# Mutating a minibinder against a phosphotyrosine protein phosphatase I domain

The target was a phosphotyrosine protein phosphatase I domain-containing protein from Agaricomycotina.

Target sequence: MASTSDAPQLKVLIVCLGNICRSPMGEAVLQDIAKKRGLDIVVDSCGTAGYHVGDEPDERTIAVCQKHGVPISSHARKVAKSDFTQFTHILASDENNFKNLISIKPENATAEVRLWGSYLDGKSIPDPYYGRTNAFENVFQQCVRLSNAFLDDVTAKANL

Starting minibinder: SDKELFKKYLKASKFMLENVSEDAFDLREALTQFLNQAKKMVPDSENEEAEKKRLKKGFKILVKAYKKYLKEQKKKKKGGGKGGKKKR

Predicted complex (target, then binder):
């Protein structure tokens, strides 16, 4: 592994509404898949709204990650304008998240802001908060597919 | 009793949704999801306690968010003094 002071590193921010269901799950899944691929990336998550700031992930998010052997540990935070220069990629879980991100994006932003689904099928991740347990399993499987699609895209571009 | 509470949640959330601007995407989405869930829970006598707890917590969060929204809207109108929000 060749690491220099200027080595480019992927820093990916997963975003949903409250940062307790979709984005902590997406953070955990993407980090796990990247690690299994031998990729050294930074992954974090946040919410467009501050409804749950300071909270751990929803117990159902934690349970589904544990079921699949995926480590998860985070506390909810709201997106900050500085995220748009600290991260290389900001991935919105759904169209409303995307619209909110674009509305607050500063002029000096350097991050590529996209709907996460735009790397695969263009679909949003449904908010499972009021759903039942199978909704969380469905989101987990979607995060796996989206993580693979994202990593395939960015690694193909880096390989030239 | 929980049935009557959830009916009150339905009425309040519908009122809030009707009074939130169309470009307040997060609040509108949260209110819509809450409304749909509360509507589903009113007639069902077999709602799980965890579902009830989440709905009650969700309502408190939405009320707080709605009050914050109203405060922000008041600041916008205060600058005009005449309610003119027209711009080009």
């Amino acid at each position: 592994m060749a690491s220099t002071s200027d080595a480019p590193q992927l820093k990916v921010l997963i975003v949903c509404l409250g940062n307790i269901c979709r984005s902590p799950m997406g953070e955990a899944v993407l980090q796990d898949i990247a690690k299994k691929r031998g990729l050294d990336i930074v992954v974090d998550s946040c919410g467009t709204a501050g409804y749950h700031v300071g909270d751990e992930p929803d117990e159902r998010t934690i349970a589904v990650c544990q079921k699949h052997g995926v480590p998860i540990s985070s506390h909810a935070r709201k997106v900050a304008k500085s995220d748009f220069t600290q991260f290389t990629h900001i991935l919105a879980s759904d169209e409303n998240n995307f619209k909110n991100l674009i509305s607050i994006k500063p002029e000096n932003a350097t991050a590529e802001v996209r709907l996460w689904g735009s790397y695969l099928d263009g679909k949003s991740i449904p908010d499972p908060y009021y759903g039942r347990t199978n909704a969380f399993e469905n989101v987990f499987q979607q995060c796996v597919r989206l993580s693979n699609a994202f990593l395939d895209d960015v690694t193909a571009k880096a390989n030239l | 009793s929980d049935k009557e509470l959830f009916k009150k949640y339905l009425k309040a959330s519908k009122f809030m949704l009707e009074n939130v601007s169309e470009d307040a995407f997060d609040l509108r989405e949260a209110l819509t999801q809450f409304l749909n869930q509360a509507k589903k829970m009113v007639p069902d006598s077999e709602n799980e306690e965890a579902e009830k707890k989440r709905l009650k917590k969700g309502f408190k969060i939405l009320v707080k968010a709605y009050k914050k929204y109203l405060k922000e809207q008041k600041k916008k109108k205060k600058g005009g003094g005449k309610g003119g929000k027209k711009k080009r």

All structures and outcomes described here were computed, and none was measured experimentally.

## E29T, R54E and I61S

This mutant was predicted to bind far worse than the starting design. Originally, binder Glu29 in helix 2 hydrogen-bonded to target Asn96, while Arg54 and Ile61 in helix 3 lay against target Arg60 and Tyr51, respectively. The mutant could not be placed reliably on the target, and no single mutation could be blamed.

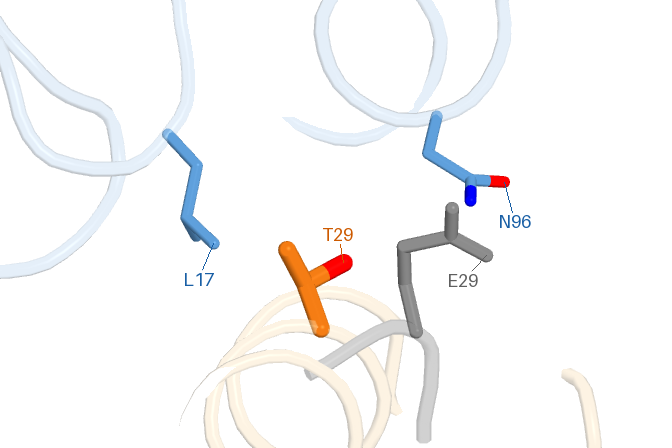
E29T near target Leu17 and Asn96, with the old side chain gray, the new one orange and target residues blue. Only one of the repeated predictions is pictured each time, with dashes for its possible hydrogen bonds; the description keeps to bonds found in a majority of the models.

## R54E

Alone, R54E also gave far worse predicted binding. Binder Arg54 sat against target Arg60, another positive side chain, so glutamate might have seemed a natural partner. Yet no dependable bound structure emerged, and the starting design remained the working design.

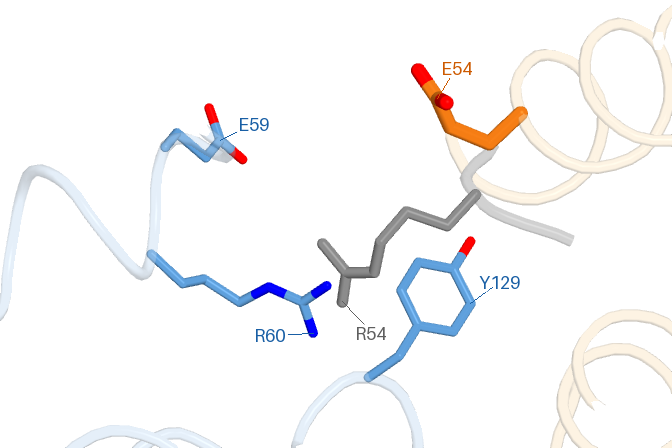
R54E beside target Glu59, Arg60 and Tyr129.

## Q37M

The Q37M mutant was predicted to bind worse. In binder helix 2, glutamine and methionine both rested against target Tyr130. Glutamine's polar tip may have suited this spot better, but the contacts did not explain the difference.

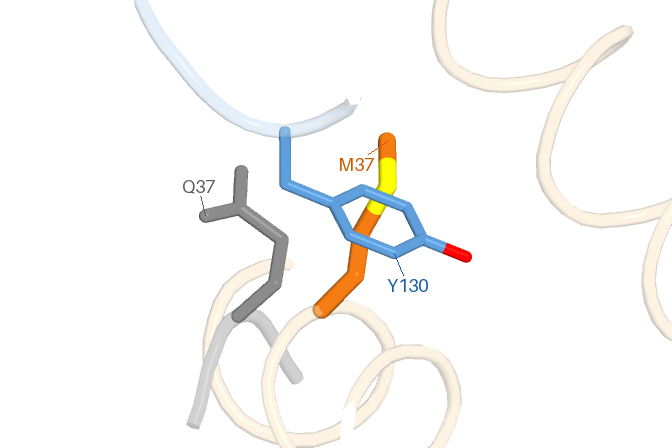
Q37M next to target Tyr130.

## F34Y

Predicted binding worsened with F34Y. Binder Phe34, in helix 2, had only grazed target Tyr130, yet adding a hydroxyl left the mutant without a reliable placement. So faint a contact offered little explanation.

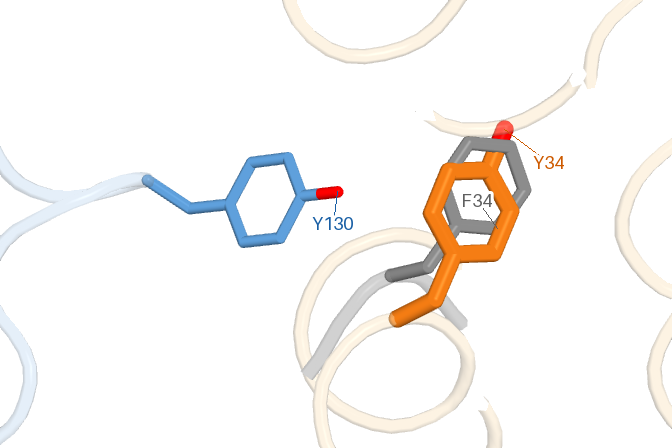
F34Y with target Tyr130.

## E29Q

With E29Q, the design was predicted to bind better. Binder Gln29 kept the hydrogen bond to target Asn96, packed against that residue and added a hydrogen bond to target Asp94. The backbone of binder Phe25 also bonded to Asn96. An amide can donate a hydrogen bond to aspartate where a carboxylate would be repelled, which probably explained the gain. This mutant became the working design.

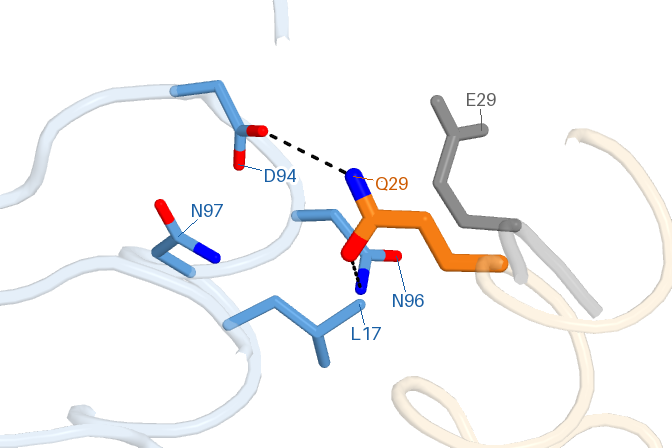
E29Q among target Leu17, Asp94, Asn96 and Asn97.

## I61L

The leucine mutant was predicted to bind worse than the working design. Binder Ile61 had packed against target Tyr51, whereas Leu61 only brushed Tyr51 and His52. Binder Gln33 also lost a hydrogen bond to target Asp127. Isoleucine's branching close to the backbone apparently fitted the ring better.

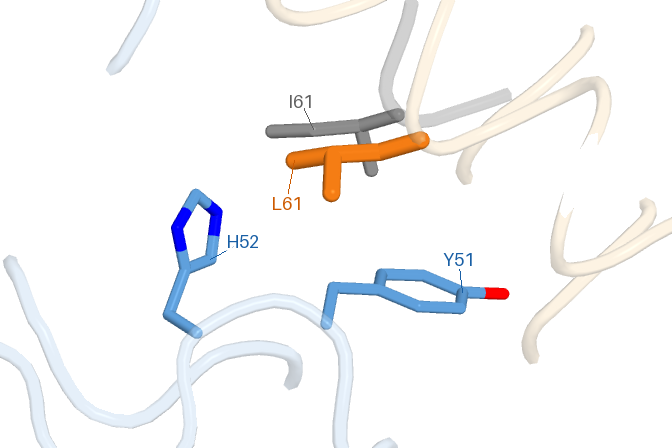
I61L facing target Tyr51 and His52.

## D26Y

Far worse binding was predicted for D26Y. Binder Asp26, in helix 2, had nestled against target Leu17, Thr48 and Ala49, hydrogen-bonding to Thr48 and Asn100. The tyrosine mutant had no trustworthy bound structure, perhaps because a large ring could not fit a site that had held a short polar group.

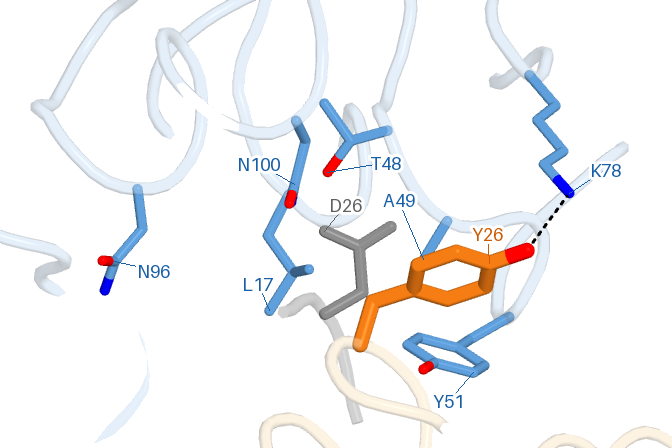
D26Y amid target Leu17, Thr48, Ala49, Tyr51, Lys78, Asn96 and Asn100.

## D26L, A30D and L55N

Together, these mutations were predicted to make binding far worse. Leucine could not supply the side-chain hydrogen bonds of binder Asp26, and aspartate put a charge where binder Ala30 had met target Tyr51. Binder Leu55, in helix 3, had only skimmed target Tyr130. The mutant's position was uncertain, and the effects could not be separated.

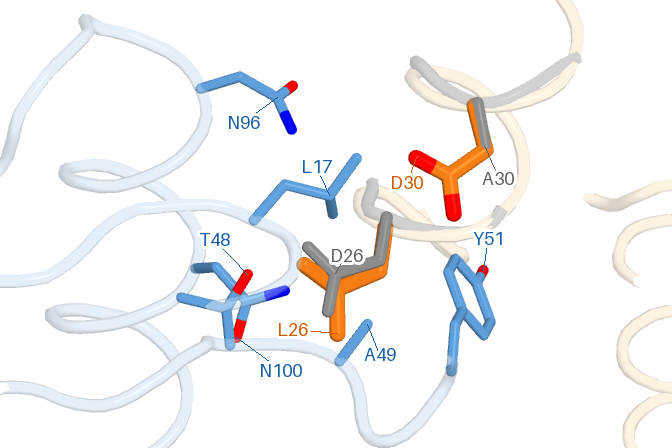
D26L and A30D laid onto the earlier design's pose, with target Leu17, Thr48, Ala49, Tyr51, Asn96 and Asn100.

## D26S

Serine at position 26 was predicted to bind better. Binder Ser26 preserved the hydrogen bonds to target Thr48 and Asn100, added one to the Thr48 backbone and still touched Ala49. A small neutral hydroxyl probably suited this close site because it bonded without burying a charge. The gain came although binder Phe25 and Gln29 lost their hydrogen bonds to target Asn96, and Phe25 left target Lys99. D26S joined E29Q in the working design.

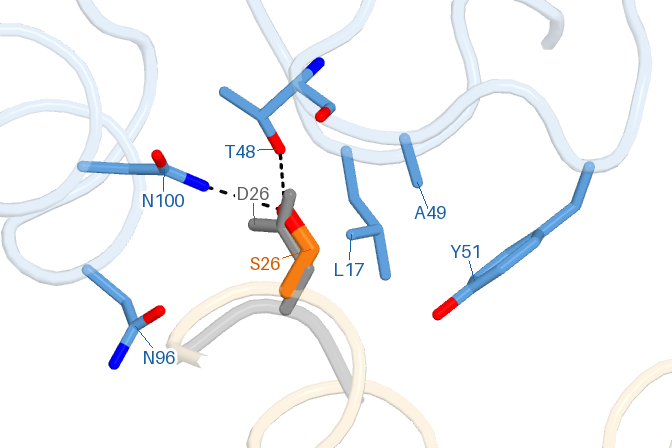
D26S surrounded by target Leu17, Thr48, Ala49, Tyr51, Asn96 and Asn100.

## V42I

V42I left predicted binding about the same. Neither valine nor isoleucine at this position in binder helix 2 made lasting contact with the target. Binder Phe25 regained its packing against target Lys99, but the mutant was not kept.

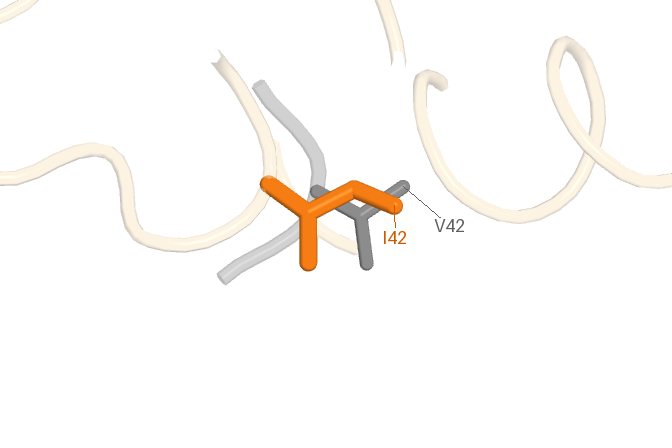
V42I, with no target residue close enough to draw.

## R54E with Ser26 and Gln29

On this newer background, R54E was again predicted to bind far worse. This time binder Glu54 packed against target Arg60 and formed a salt bridge with it, while binder Phe34 and Leu55 settled against target Tyr130. These seemingly favorable contacts did not explain the loss. Complementary charge was evidently a poor guide here, and Arg54 stayed.

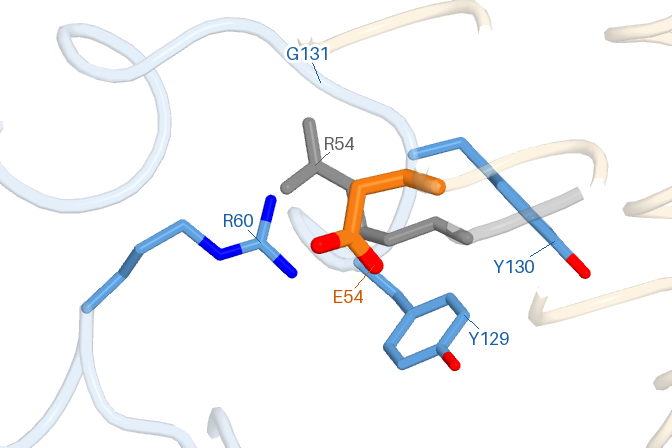
R54E near target Arg60, Tyr129, Tyr130 and Gly131.

## F25I, V42I and G58S

This combination was predicted to bind better. In helix 2, binder Phe25 had lain against target Asn100 and Ser103, whereas Ile25 contacted Asn96, Lys99 and Asn100. In helix 3, binder Gly58 had scarcely reached target Tyr130, but Ser58 packed against it and hydrogen-bonded to both Tyr129 and Tyr130.

Binder Ile42 remained out of steady contact and had made little difference alone. The gain therefore probably came from Ile25, Ser58 or both. All three mutations entered the working design.

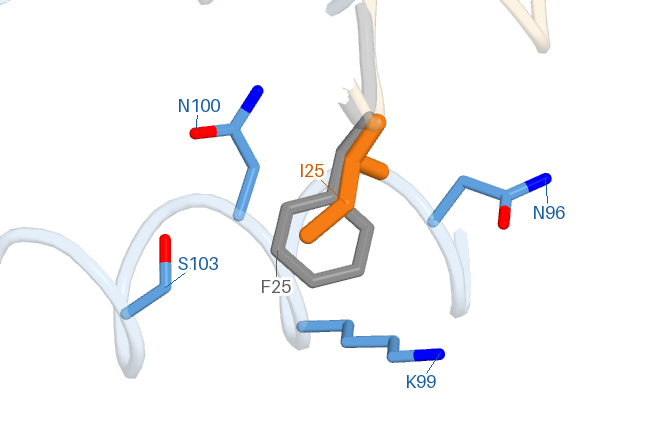
F25I against target Asn96, Lys99, Asn100 and Ser103.

## K68E

Predicted binding was essentially unchanged by K68E. Position 68, in binder helix 3, had no persistent target contact with either charge. A backbone hydrogen bond from binder Glu46 to target Arg132 disappeared without evident cost, and Lys68 was retained.

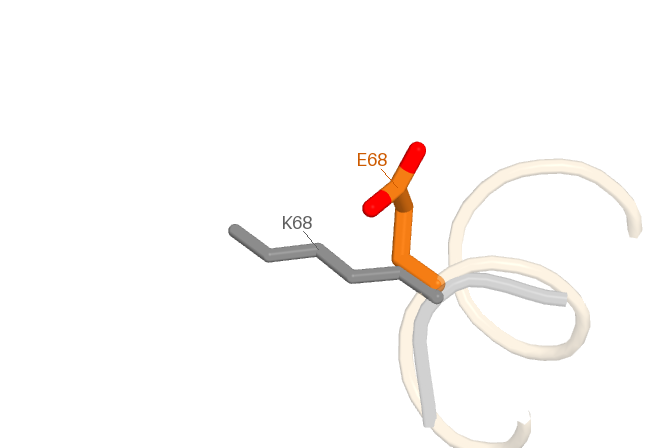
K68E, with no target residue near enough to show.

## F34Y with Ile25 and Ser58

Repeated on the updated working design, F34Y was once more predicted to bind worse. Binder Tyr34 made only glancing contact with target Tyr130, just as phenylalanine had. The hydroxyl gained no bond to the target, but the reason for its cost remained unclear.

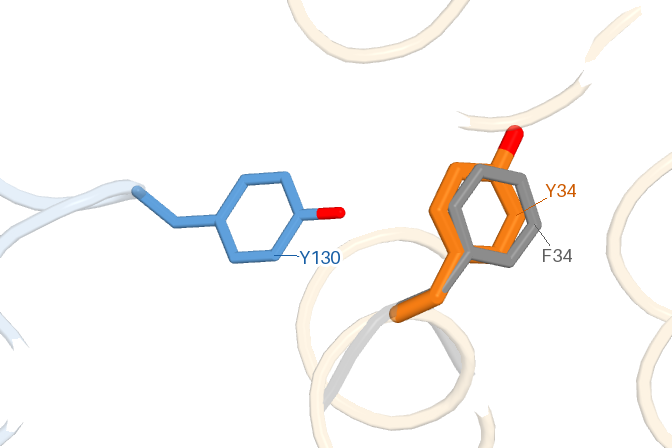
F34Y alongside target Tyr130.

## Q33E, E46Y and E51R

The prediction for this mutant was far worse binding. In helix 2, binder Gln33 had packed against target Asp127, and Glu33 now brought a negative charge close to both Asp127 and Asp94. In the binder's loop, Tyr46 lost the backbone hydrogen bond that Glu46 had made to target Arg132. In helix 3, the salt bridge from binder Glu51 to Arg132 gave way to two neighboring arginines.

Binder Leu55 gained packing against target Tyr130. Charge repulsion plausibly outweighed this, though no mutation was tested alone.

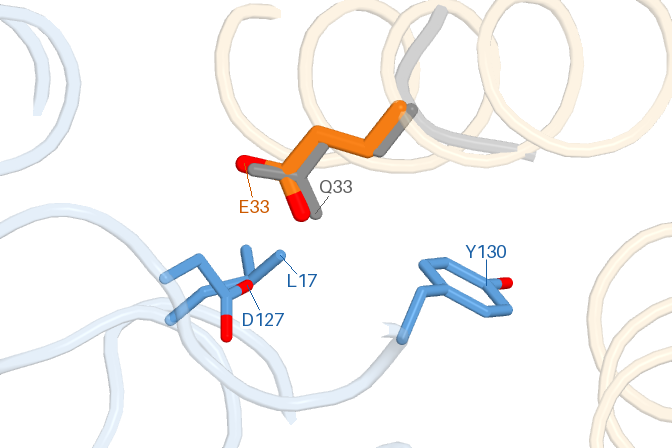
Q33E near target Leu17, Asp127 and Tyr130.

## L27F, Q33R and E46R

This mutant was predicted to bind worse. Binder Arg33 formed a salt bridge with target Asp127 and extended its packing to Tyr129 and Tyr130, and binder Leu55 also met Tyr130. However, binder Arg46 lost the backbone hydrogen bond to target Arg132 and only grazed it. Binder Phe27, in helix 2, touched target Tyr51 as lightly as leucine had. An added positive charge near Arg132 may have hurt, but the individual effects stayed unknown.

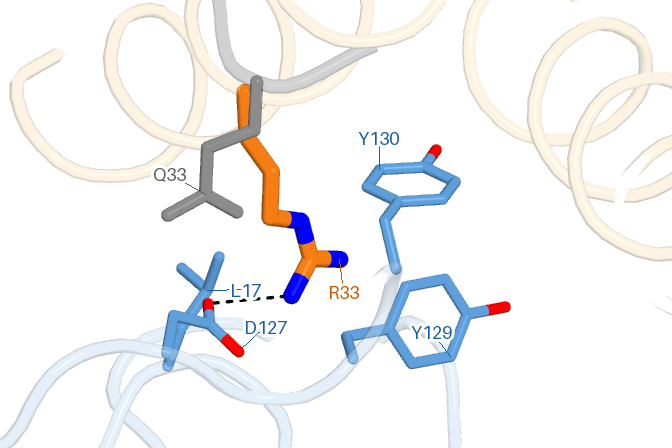
Q33R with target Leu17, Asp127, Tyr129 and Tyr130.

## S26D, Q29E and S58G

Restoring these starting residues was predicted to make binding far worse. Binder Asp26 lacked serine's hydrogen bond to the backbone of target Thr48. Binder Glu29 bonded to target Asn96 instead of Asp94, and placed its charge near Asp94 and Asp127. Binder Gly58 gave up the hydrogen bonds to target Tyr129 and Tyr130.

Binder Ala30, Glu46 and Arg54 also lost contacts with target Tyr51, Arg132 and Tyr129, respectively. The result agreed with the earlier gains at positions 26 and 29, but did not isolate Ser58.

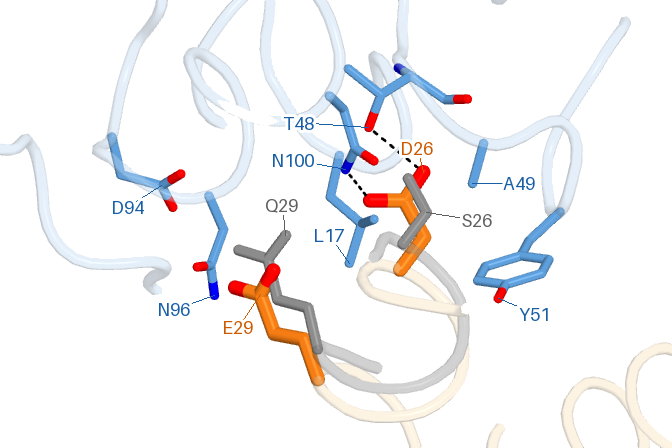
S26D and Q29E among target Leu17, Thr48, Ala49, Tyr51, Asp94, Asn96 and Asn100.

## E18K

The E18K mutant was predicted to bind about as well as the working design. Neither side chain at this position in binder helix 1 engaged the target steadily. The backbone bond from binder Glu46 to target Arg132 again vanished with little consequence, and the mutation was not adopted.

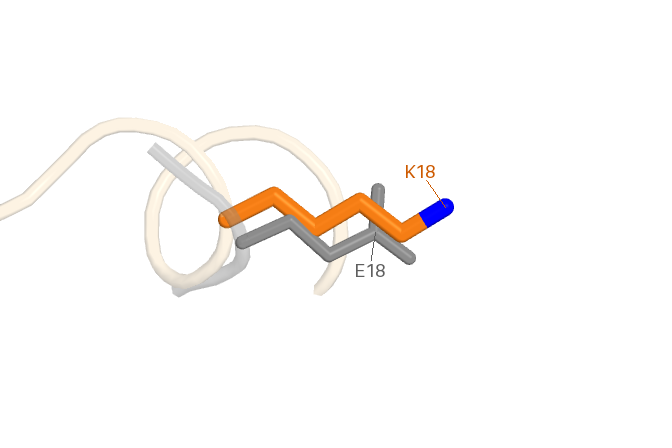
E18K, with no target residue within drawing range.

## The final design and the target's preferences

The best design carried F25I, D26S, E29Q, V42I and G58S. It was predicted to bind far better than the starting design, and its interface was modelled with confidence.

Final sequence: SDKELFKKYLKASKFMLENVSEDAISLRQALTQFLNQAKKMIPDSENEEAEKKRLKKSFKILVKAYKKYLKEQKKKKKGGGKGGKKKR

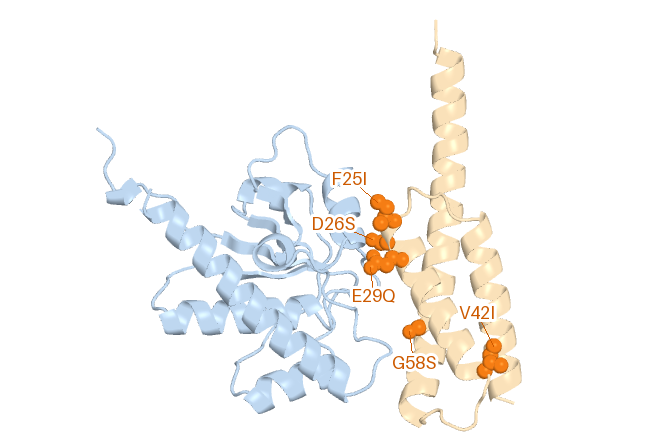
The final complex, with the target pale blue, the binder pale orange and side chains that differ from the start as orange spheres.

The predictions favored neutral polar side chains at two positions in binder helix 2. Position 26 suited a small hydroxyl bonding to target Thr48 and Asn100, and position 29 an amide bonding to target Asp94. Binder Ile25 against target Asn96, Lys99 and Asn100, and Ser58 against target Tyr129 and Tyr130, were favored together, with their separate shares unresolved.

Target Tyr51 was met by the compact nonpolar side chains of binder Ala30, Ile61 and Ala65, with isoleucine preferred to leucine at 61. Binder Gln33 lay against target Asp127 and Gln37 against Tyr130, while binder Glu48 and Glu51 formed salt bridges with target Arg132.

The predictions argued against a bulky ring at binder position 26, tyrosine at 34, methionine at 37 and negative charge near target Asp94 and Asp127. Less directly, they discouraged positive charge near Arg132. They also strongly preferred arginine to glutamate at binder position 54, even though glutamate could pair with target Arg60. Single mutations at positions 18, 42 and 68, away from the interface, made little predicted difference.